Biochemist: The target is ComA operon protein 2, a bacterial protein, and the sequence here may be only one domain of it: MTHLLETFEMSIDHQEDGLVVISMPVTDKVKQPFGYLHGGASIALGETACSLGSANLIDTTKFIPLGLEMNANHIHSAKDGRVTATAEIIHQGKSTHVWDIKIKNDKEQLITVMRGTVAIKPLK
The binder is a nanobody, and the starting design reads: QVQLVESGGGLVQAEGSLRLSCLVSGDISDFPILGWYRQAPGKQREFVARINWSGRTRYADSVRGRFTISKDNSKKTLYLQMGSLQPEDTAVYYCRLISARSYWGQGTQVTVSS

Backbone model:
């Protein structure tokens, strides 16, 4: 079974408690019809970053992290190279985690700013 | 394009204190995350502490309560105040800027004698 991370060719570049760095190439699969990186693909990268970050902070034998809300503002476009999401946790609650996410291109230009809320739900 | 230079390492007795500095120069992007990492002989480099652009900090469990990370934006300097030092804190300490590219300093040696 192919997952979105594989389809978008996402690479996990760094993980530590409360911080995830994940990137993907700007391939045709993630572009909108005018040839620029699709804003929804950027949001998918950011949501993946914070979902992985929450999974690393919980006991996944008992809980599952699920995206609850993602807010994004797209600042600059991209049409090639790689884009990198850096997700840093703002709030680690019992049932919710809130993440601050910045997405940048290879020139360190800001592509997207995000706030992500991840629900921490029991597996039962 | 970005350079990080650590200083302030040295030999210190157990229970002692030391302050590390990291001078950051070059074209720093918006919203930087800066951190300290360390590598003891024969071990992998490990996270110590980090601070983001808004001043939020995070620490490894092994140093929480003993170490304090801070920065001075006007001096472009990242600091690590290390207290209650123990021999197991002996390592080369590296500062790092975390962004789309990761930048590392060359490291400063900290040796804690018993």
């Amino acid at each position: 079974m192919t997952h979105l991370l594989e389809t978008f060719e996402m690479s996990i570049d760094h993980q530590e408690d409360g911080l995830v760095v994940i990137s993907m190439p700007v391939t045709d699969k993630v572009k909108q019809p005018f040839g620029y990186l699709h804003g929804g693909a950027s949001i998918a990268l950011g949501e993946t970053a914070c979902s992985l970050g929450s999974a690393n902070l919980i006991d996944t034998t008992k809980f599952i992290p699920l995206g609850l809300e993602m807010n994004a503002n797209h600042i600059h476009s991209a049409k090639d190279g790689r884009v990198t999401a850096t997700a840093e946790i703002i709030h680690q609650g019992k049932s919710t985690h809130v993440w601050d996410i910045k997405i940048k291109n290879d020139k360190e230009q800001l592509i997207t700013v995000m706030r992500g809320t991840v629900a921490i739900k029991p597996l039962k | 394009q970005v350079q990080l230079v650590e200083s302030g390492g040295g030999l210190v007795q157990a229970e002692g204190s030391l302050r590390l500095s990291c001078l950051v120069s070059g074209d720093i992007s918006d919203f930087p995350i800066l951190g300290w990492y360390r590598q003891a002989p024969g071990k992998q480099r490990e996270f110590v502490a980090r601070i983001n652009w808004s001043g939020r900090t995070r620490y490894a469990d092994s140093v929480r309560g003993r170490f304090t990370i801070s920065k001075d934006n006007s001096k472009k300097t990242l600091y690590l105040q290390m207290g209650s030092l123990q021999p197991e804190d002996t390592a080369v300490y590296y500062c790092r800027l975390i962004s789309a590219r990761s930048y590392w300093g060359q490291g400063t040696q900290v040796t804690v004698s018993s």
Both chains are numbered sequentially from the first residue shown. Where on the target does the nanobody sit?

Structural biologist: On a patch made mostly of strands, with loop residues at its edges. It is rich in acids: Glu16, Glu88, Asp100 and Glu108 all lie there, along with Lys102, Lys104, His14, Gln92 and a few nonpolar residues such as Leu19 and Leu110. The starting binder meets it with all three CDRs. In CDR2, Arg50 pairs with target Glu16 and Arg56 with target Glu88. In CDR1, Ser29 and Phe31 sit near target Lys104, Glu108 and Leu110. In CDR3, Arg96 lies against target His14. The structures and the direction of every binding change discussed here come from computation, and no measurement has confirmed them.

Biochemist: Start with Arg58 in CDR2. Its side chain hydrogen-bonds to the backbone of target Asp17 and to target Gln92. The edit is R58K, which keeps the positive charge. How does the candidate fare?

Structural biologist: It ranks worse than the parent, so Arg58 stays. Lys58 keeps only a slight contact with target Asp17; both hydrogen bonds and the contact with Gly18 are gone. A likely reason is that lysine has fewer hydrogen-bonding groups than arginine, so it cannot serve both partners as well.

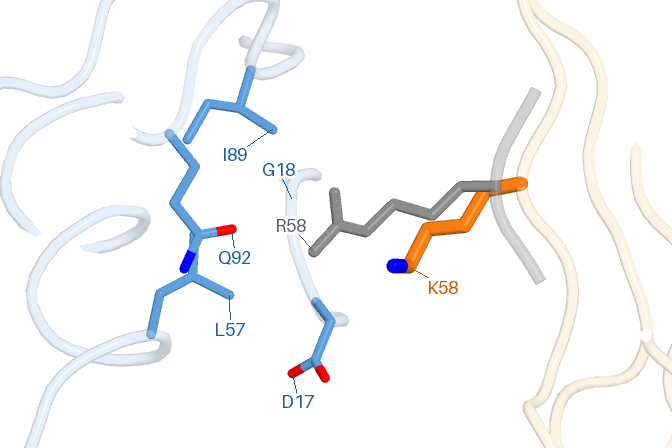
R58K in close-up, with the old arginine in gray, the new lysine in orange and the target's Asp17, Gly18 and Gln92 in blue. Dashes in these pictures mark polar contacts in a single prediction; the text goes by what most predictions agree on, which may be fewer bonds.

Biochemist: Next is Arg50, also in CDR2. The edit is R50A, which trims the side chain to a methyl group.

Structural biologist: This candidate scores far below the parent and is dropped. Arg50 forms a salt bridge with target Glu16, lies against Leu19 and hydrogen-bonds to the backbone of Asp17 and Gly18. The prediction for Ala50 does not settle on a reliable placement, so its new contacts can't be read. Alanine has neither charge nor reach, which probably leaves Glu16 without its partner.

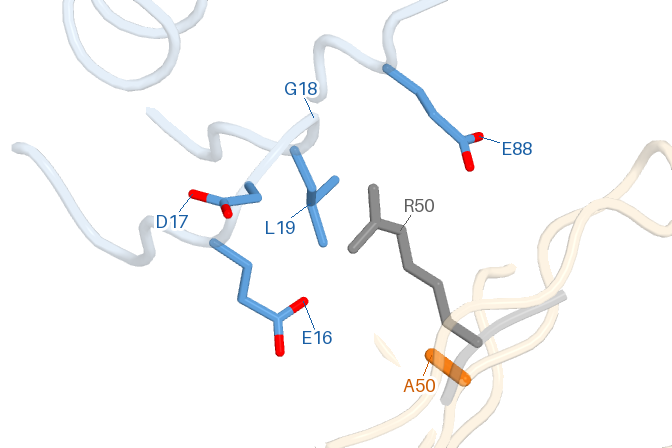
R50A in close-up, with the target's Glu16, Asp17, Gly18, Leu19 and Glu88.

Biochemist: Now three edits together: I28V in CDR1, N52S in CDR2 and A100R in CDR3. Residue 28 has no steady contact with the target, Asn52 touches target Glu88, and Ala100 makes only slight contact.

Structural biologist: Predicted binding is improved, and all three edits carry forward into the new parent. Val28 still has no steady contact, and Ser52 keeps the hydrogen bond to target Glu88. Arg100 forms a salt bridge with target Asp106 and reaches Asp13, but it also lies close to target Arg82, a like charge. Elsewhere, binder Trp53 gains a hydrogen bond to target Asp100, while Arg50 and Arg58 each lose a hydrogen bond to the target's backbone. The new contacts with acids may help, but nothing here separates the three edits.

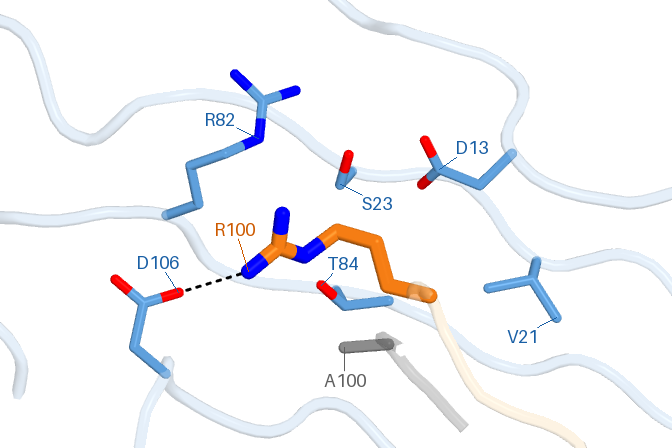
A100R in close-up, with the old binder laid onto the new pose and the target's Asp13, Arg82 and Asp106 among the residues drawn.

Biochemist: Another trio, on that parent: S52N, I98T and R100E. The first restores the starting asparagine, the second makes a nonpolar CDR3 residue polar, and the third reverses a charge.

Structural biologist: The candidate ranks far worse, and the parent is kept. No trustworthy placement emerges, so only the old contacts can be discussed: Ser52 with target Glu88, Ile98 against Leu19, and Arg100 with Asp13 and Asp106. Glu100 would put a negative charge where Arg100 faced two acids, a plausible source of repulsion. Still, the edits came together, so the blame can't be assigned.

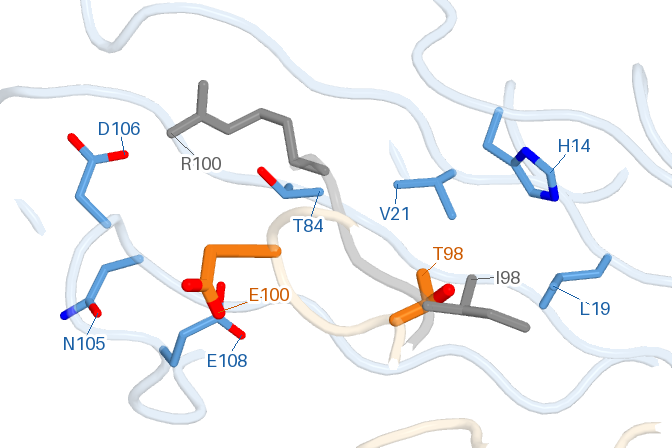
R100E and I98T in close-up, with the variant laid onto the earlier design's pose and the target's Leu19, Asp106 and Glu108 among the residues drawn.

Biochemist: What about Arg56 in CDR2? In the current parent it lies against target Ile90, and in the starting design it paired with Glu88. The edit is R56F, which swaps the charge for an aromatic ring.

Structural biologist: Predicted affinity falls sharply, so Arg56 remains. Phe56 has only slight contact with target Ile89 and Ile90, and neighboring Ser52 loses its hydrogen bond to Glu88. Binder Arg96 picks up a salt bridge with target Glu16, yet the candidate still ranks far lower. The likely problem is that a neutral ring offers nothing to the acids nearby.

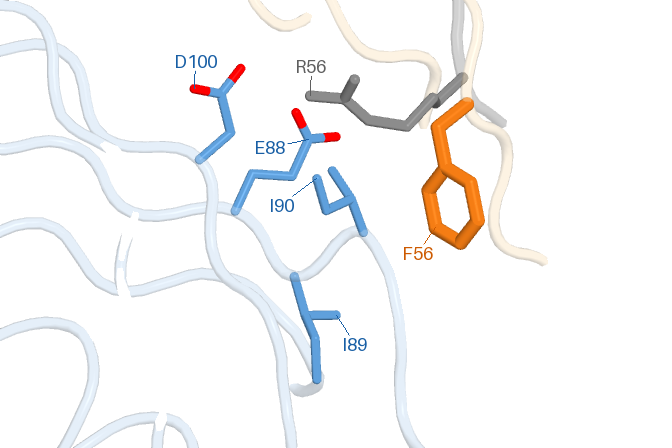
R56F in close-up, with the target's Glu88, Ile89, Ile90 and Asp100.

Biochemist: Back to residue 100 in CDR3, this time alone. The edit is R100A, which gives up the salt bridge to target Asp106 and returns the starting residue.

Structural biologist: It scores above the parent and becomes the new one, with Val28 and Ser52 still in place. Ala100 makes a hydrogen bond to target Glu108 through its backbone. Binder Ile33 now touches target Glu88, and Tyr37 and Phe47 lie against Glu16, although Ser52 loses its bond to Glu88 and Ile98 its contact with Leu19. Relief from the like charge of target Arg82 may contribute. Since this parent differs from the starting design only by I28V and N52S, that pair is predicted to help without Arg100.

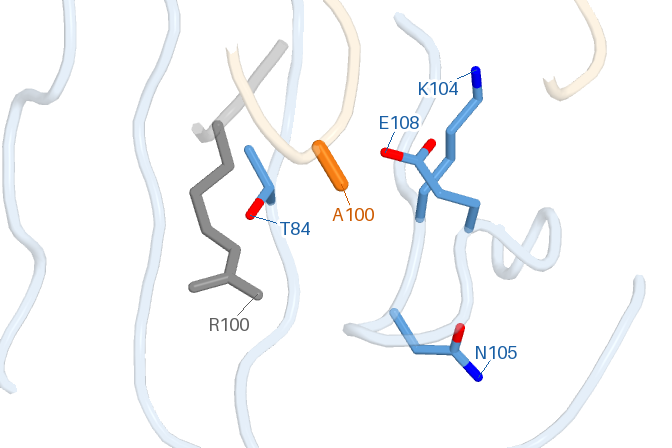
R100A in close-up, with the old binder laid onto the new pose and the target's Thr84, Lys104, Asn105 and Glu108.

Biochemist: Arg96 in CDR3 hydrogen-bonds to target His14 and lies against it. Does R96K, with the charge retained, do the same job?

Structural biologist: No, the candidate ranks far worse, and Arg96 stays. Lys96 keeps the hydrogen bond to target His14 but loses the broader contact with it. Tyr37 also comes away from target Glu16, and Arg58 loses its bond to Gln92. Lysine's slimmer end group probably covers His14 less well, so charge and one hydrogen bond are not enough in this prediction.

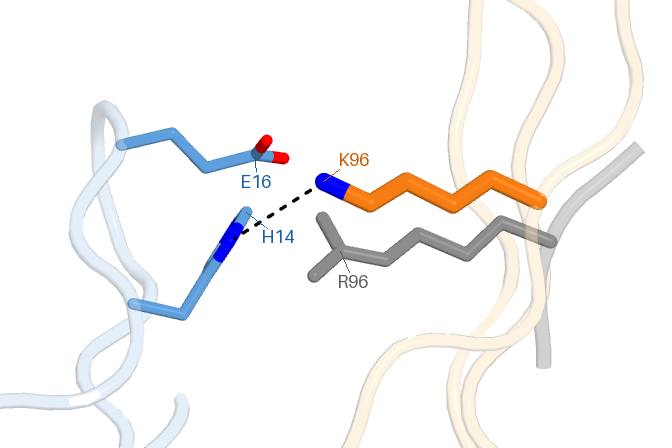
R96K in close-up, with the target's His14 and Glu16.

Biochemist: Three edits again: I33V in CDR1, R58I in CDR2 and R96P in CDR3. Two of them replace arginines with nonpolar residues.

Structural biologist: Predicted binding is greatly reduced, and none of the three is kept. All three positions lose steady contact: residue 33 with target Glu88, residue 58 with Asp17 and Gln92, and residue 96 with His14. Ser29 also lets go of target Lys104 and Glu108. Isoleucine and proline side chains can't form the hydrogen bonds that the arginines made, which probably matters, but the shares of the three edits remain unknown.

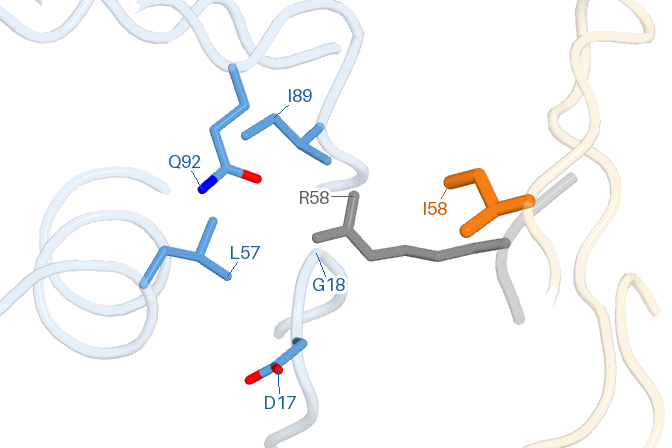
R58I in close-up, with the target's Asp17, Gly18 and Gln92 among the residues drawn.

Biochemist: The next candidate carries S29D and F31D in CDR1 plus R101S in CDR3. Ser29 bonds to target Lys104 and Glu108, Phe31 lies on Lys102 and Leu110, and Arg101 uses its backbone to reach Glu108.

Structural biologist: It ranks worse than the parent, which is unchanged. Asp29 gains a salt bridge with target Lys104 but loses Glu108, and Asp31 has no steady contact. Ser101 keeps the backbone hydrogen bond. A small charged residue is a poor substitute for an aromatic ring beside Leu110, which may outweigh the new salt bridge, though the edits aren't separated.

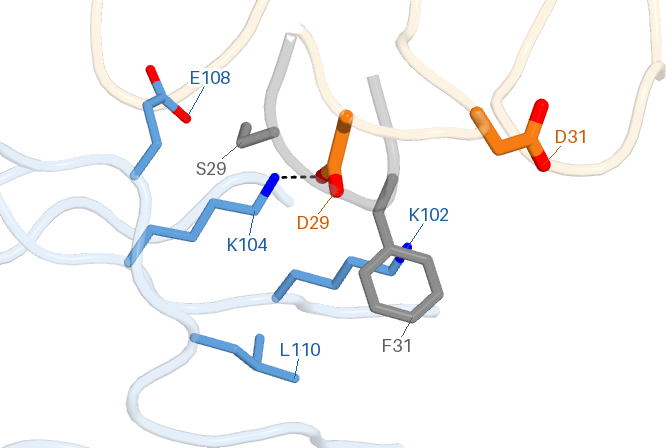
S29D and F31D in close-up, with the target's Lys102, Lys104, Glu108 and Leu110.

Biochemist: Then R58S, I98K and S99R, one in CDR2 and two in CDR3. Ser99 hydrogen-bonds to target Lys104 and Glu108, while Ile98 sits lightly near His14, Leu19 and Val21.

Structural biologist: The candidate scores far below the parent and goes no further. Its placement is too uncertain to show what the new residues touch. Lys98 would bring a charge toward nonpolar Leu19 and Val21, which could be unfavorable, but the contacts can't tell us which edit does the damage.

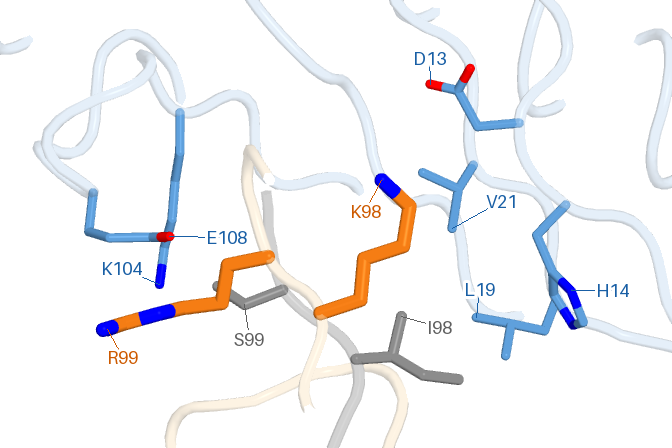
S99R and I98K in close-up, with the target's Leu19, Val21, Lys104 and Glu108 among the residues drawn.

Biochemist: R96P has appeared only in company. What does it do alone?

Structural biologist: By itself it ranks far worse, so Arg96 is retained. Pro96 has no steady contact with the target, and Tyr37 and Phe47 both lose their contact with target Glu16. Ile98 moves onto His14 without making up the difference. Proline lacks both the charge and the reach of arginine, the simplest explanation for the empty spot.

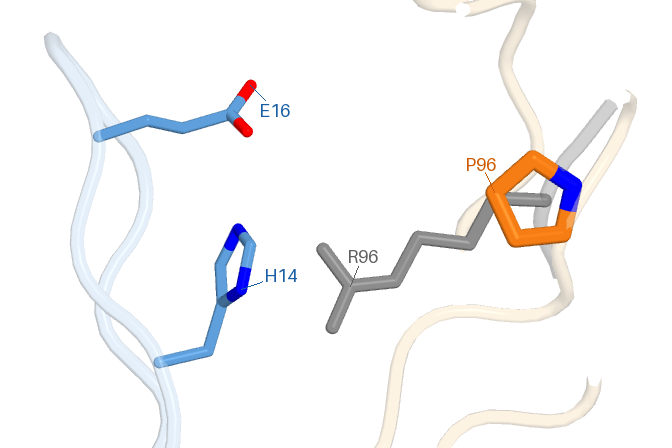
R96P in close-up, with the target's His14 and Glu16.

Biochemist: And R96Q? Glutamine is neutral but can still hydrogen-bond.

Structural biologist: Predicted affinity decreases sharply here too, and the parent stands. Gln96 makes no steady contact with target His14, and Tyr37 loses both its hydrogen bond and its wider contact with Glu16. Ser52 regains its bond to Glu88, but that doesn't rescue the ranking. Glutamine is shorter than arginine and uncharged, so it may simply fall short.

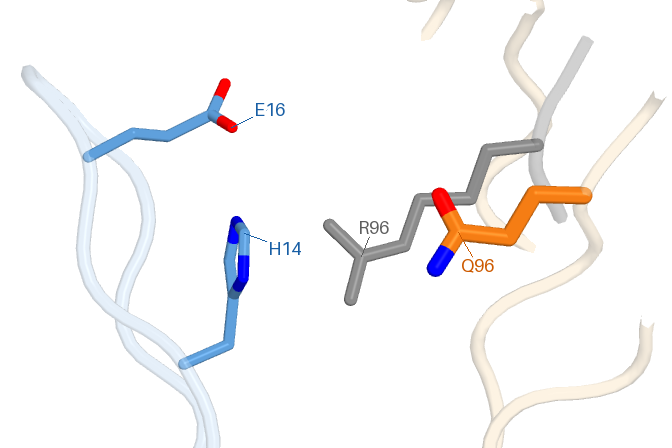
R96Q in close-up, with the target's His14 and Glu16.

Biochemist: Residue 100 once more: A100Y puts a large aromatic side chain where the small alanine sits.

Structural biologist: It ranks far worse, leaving Ala100 in the parent. Tyr100 does lie against target Asp106 and Glu108, but the backbone hydrogen bonds from residues 100 and 101 to Glu108 both disappear. Tyr103 gains a bond to Glu108, and Arg96 a salt bridge with Glu16. The bulky ring probably pushes this stretch of CDR3 out of its favored position.

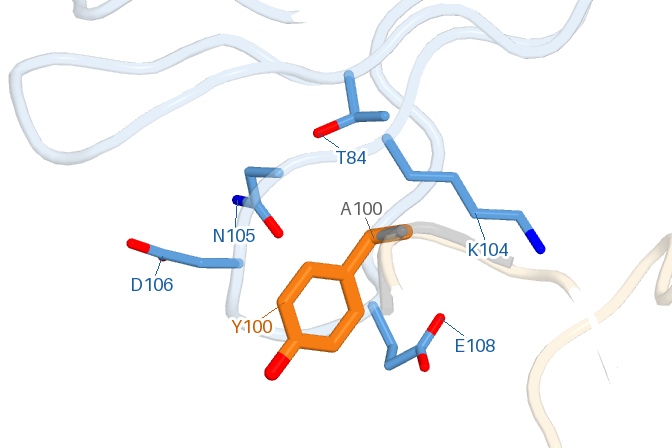
A100Y in close-up, with the target's Lys104, Asp106 and Glu108 among the residues drawn.

Biochemist: S29L in CDR1 gives up a side chain that hydrogen-bonds to target Lys104 and Glu108 for a larger, nonpolar one. Where does that land?

Structural biologist: It ranks better, and Leu29 joins Val28 and Ser52 in the new parent. Leu29 loses both hydrogen bonds but still lies against target Glu108, to which Tyr103 now bonds. Arg58 loses its bond to Gln92. Leucine's extra nonpolar surface may help, but the listed contacts only partly account for the gain.

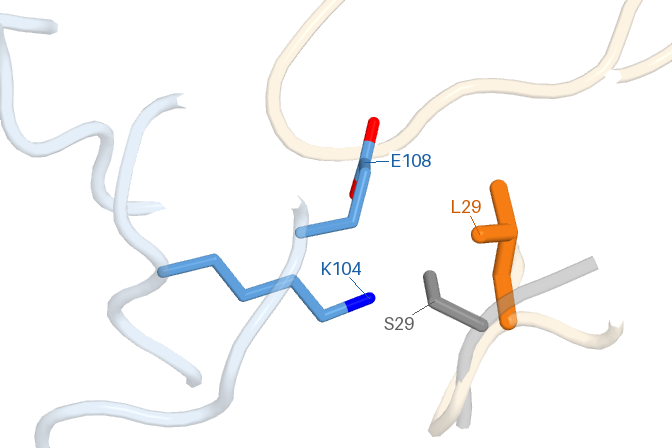
S29L in close-up, with the target's Lys104 and Glu108.

Biochemist: On that parent, consider L29I and D30Q in CDR1 with Y103R in CDR3. Tyr103 both touches and hydrogen-bonds to target Glu108.

Structural biologist: This one scores far below the parent, and all three edits are left behind. Ile29 still lies against Glu108, and Gln30 keeps the backbone hydrogen bond to Lys104. Arg103, however, has no steady contact. Further away, Arg50 loses its salt bridge with Glu88, and Arg96 its broader contact with His14. Losing the tyrosine is the clearest local change and may weigh most, but the edits were never tried singly.

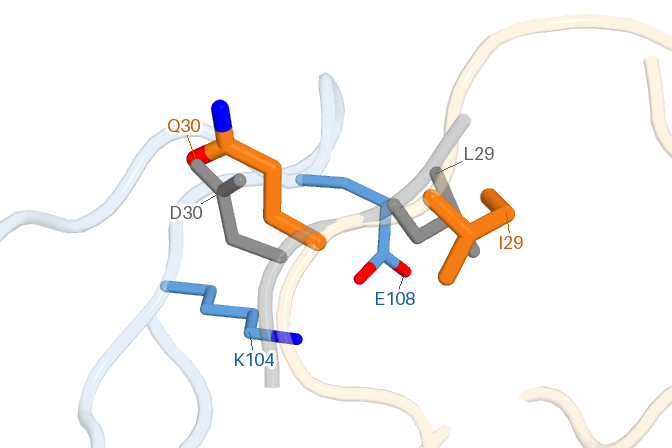
D30Q and L29I in close-up, with the target's Lys104 and Glu108.

Biochemist: R58K returns, now on the parent with Leu29. Arg58 has only slight contact with target Asp17, Gly18, Ile89 and Gln92 here. Does the swap matter?

Structural biologist: Predicted binding is essentially unchanged, so there is no reason to replace the parent. Lys58 has a slight contact with Asp17. Arg50 loses its salt bridge with Glu88, and Ile33 shifts from Glu88 to Leu19. Arg58 had already lost its hydrogen bonds in this parent, so lysine probably had less to forfeit than in the starting design.

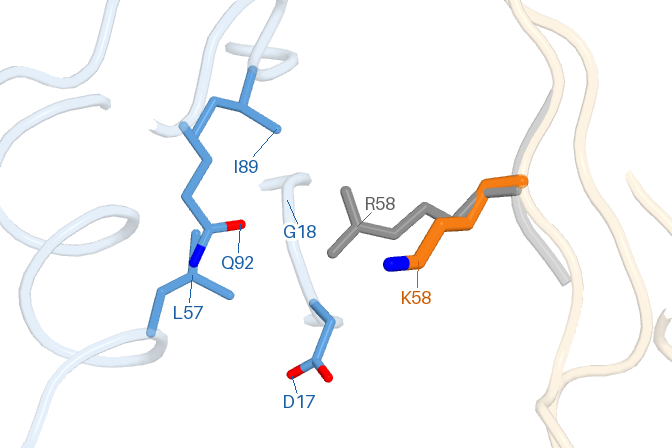
R58K in the later parent, with the target's Asp17, Gly18, Ile89 and Gln92 among the residues drawn.

Biochemist: Which design stands at the end, and how does it differ from the start?

Structural biologist: The parent with I28V, S29L and N52S. It ranks far better than the starting design, and its modelled interface is confident. Its sequence is: QVQLVESGGGLVQAEGSLRLSCLVSGDVLDFPILGWYRQAPGKQREFVARISWSGRTRYADSVRGRFTISKDNSKKTLYLQMGSLQPEDTAVYYCRLISARSYWGQGTQVTVSS

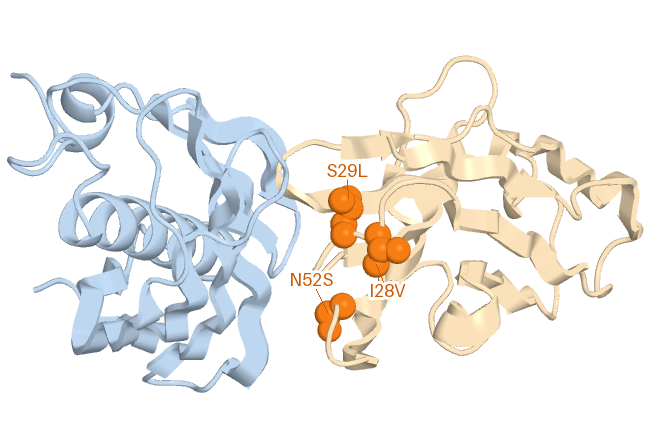
The whole final complex, with the target in pale blue, the binder in pale orange and the side chains that differ from the start as orange spheres.

Biochemist: So what does this target want from a binder?

Structural biologist: Above all, the predictions favor well-placed arginines facing its acidic patch. Arg50 meets target Glu16 and Glu88, and Arg56 meets Glu88 and Asp100; alanine at the first and phenylalanine at the second each rank far worse. Arg96 serves His14, and lysine, glutamine and proline all fail there when tried alone, so neither charge nor polarity is enough. Position 58 is more forgiving: lysine hurts in the starting design but makes no difference once Leu29 is present.

Near target Glu108, the predictions favor leucine over serine at position 29, and a small residue at position 100. Alanine there ranks above arginine and far above tyrosine, so avoid bulk at that point. Ser52 and Val28 help as a pair, with their shares unknown.

Other advice is more tentative, because the edits came in groups. Keeping Phe31 by Leu110, Ile98 near Leu19, Ser99 by Lys104 and Glu108, and Tyr103 on Glu108 looks prudent, since each candidate that changed one of them ranks lower. None of those losses can be pinned on a single residue.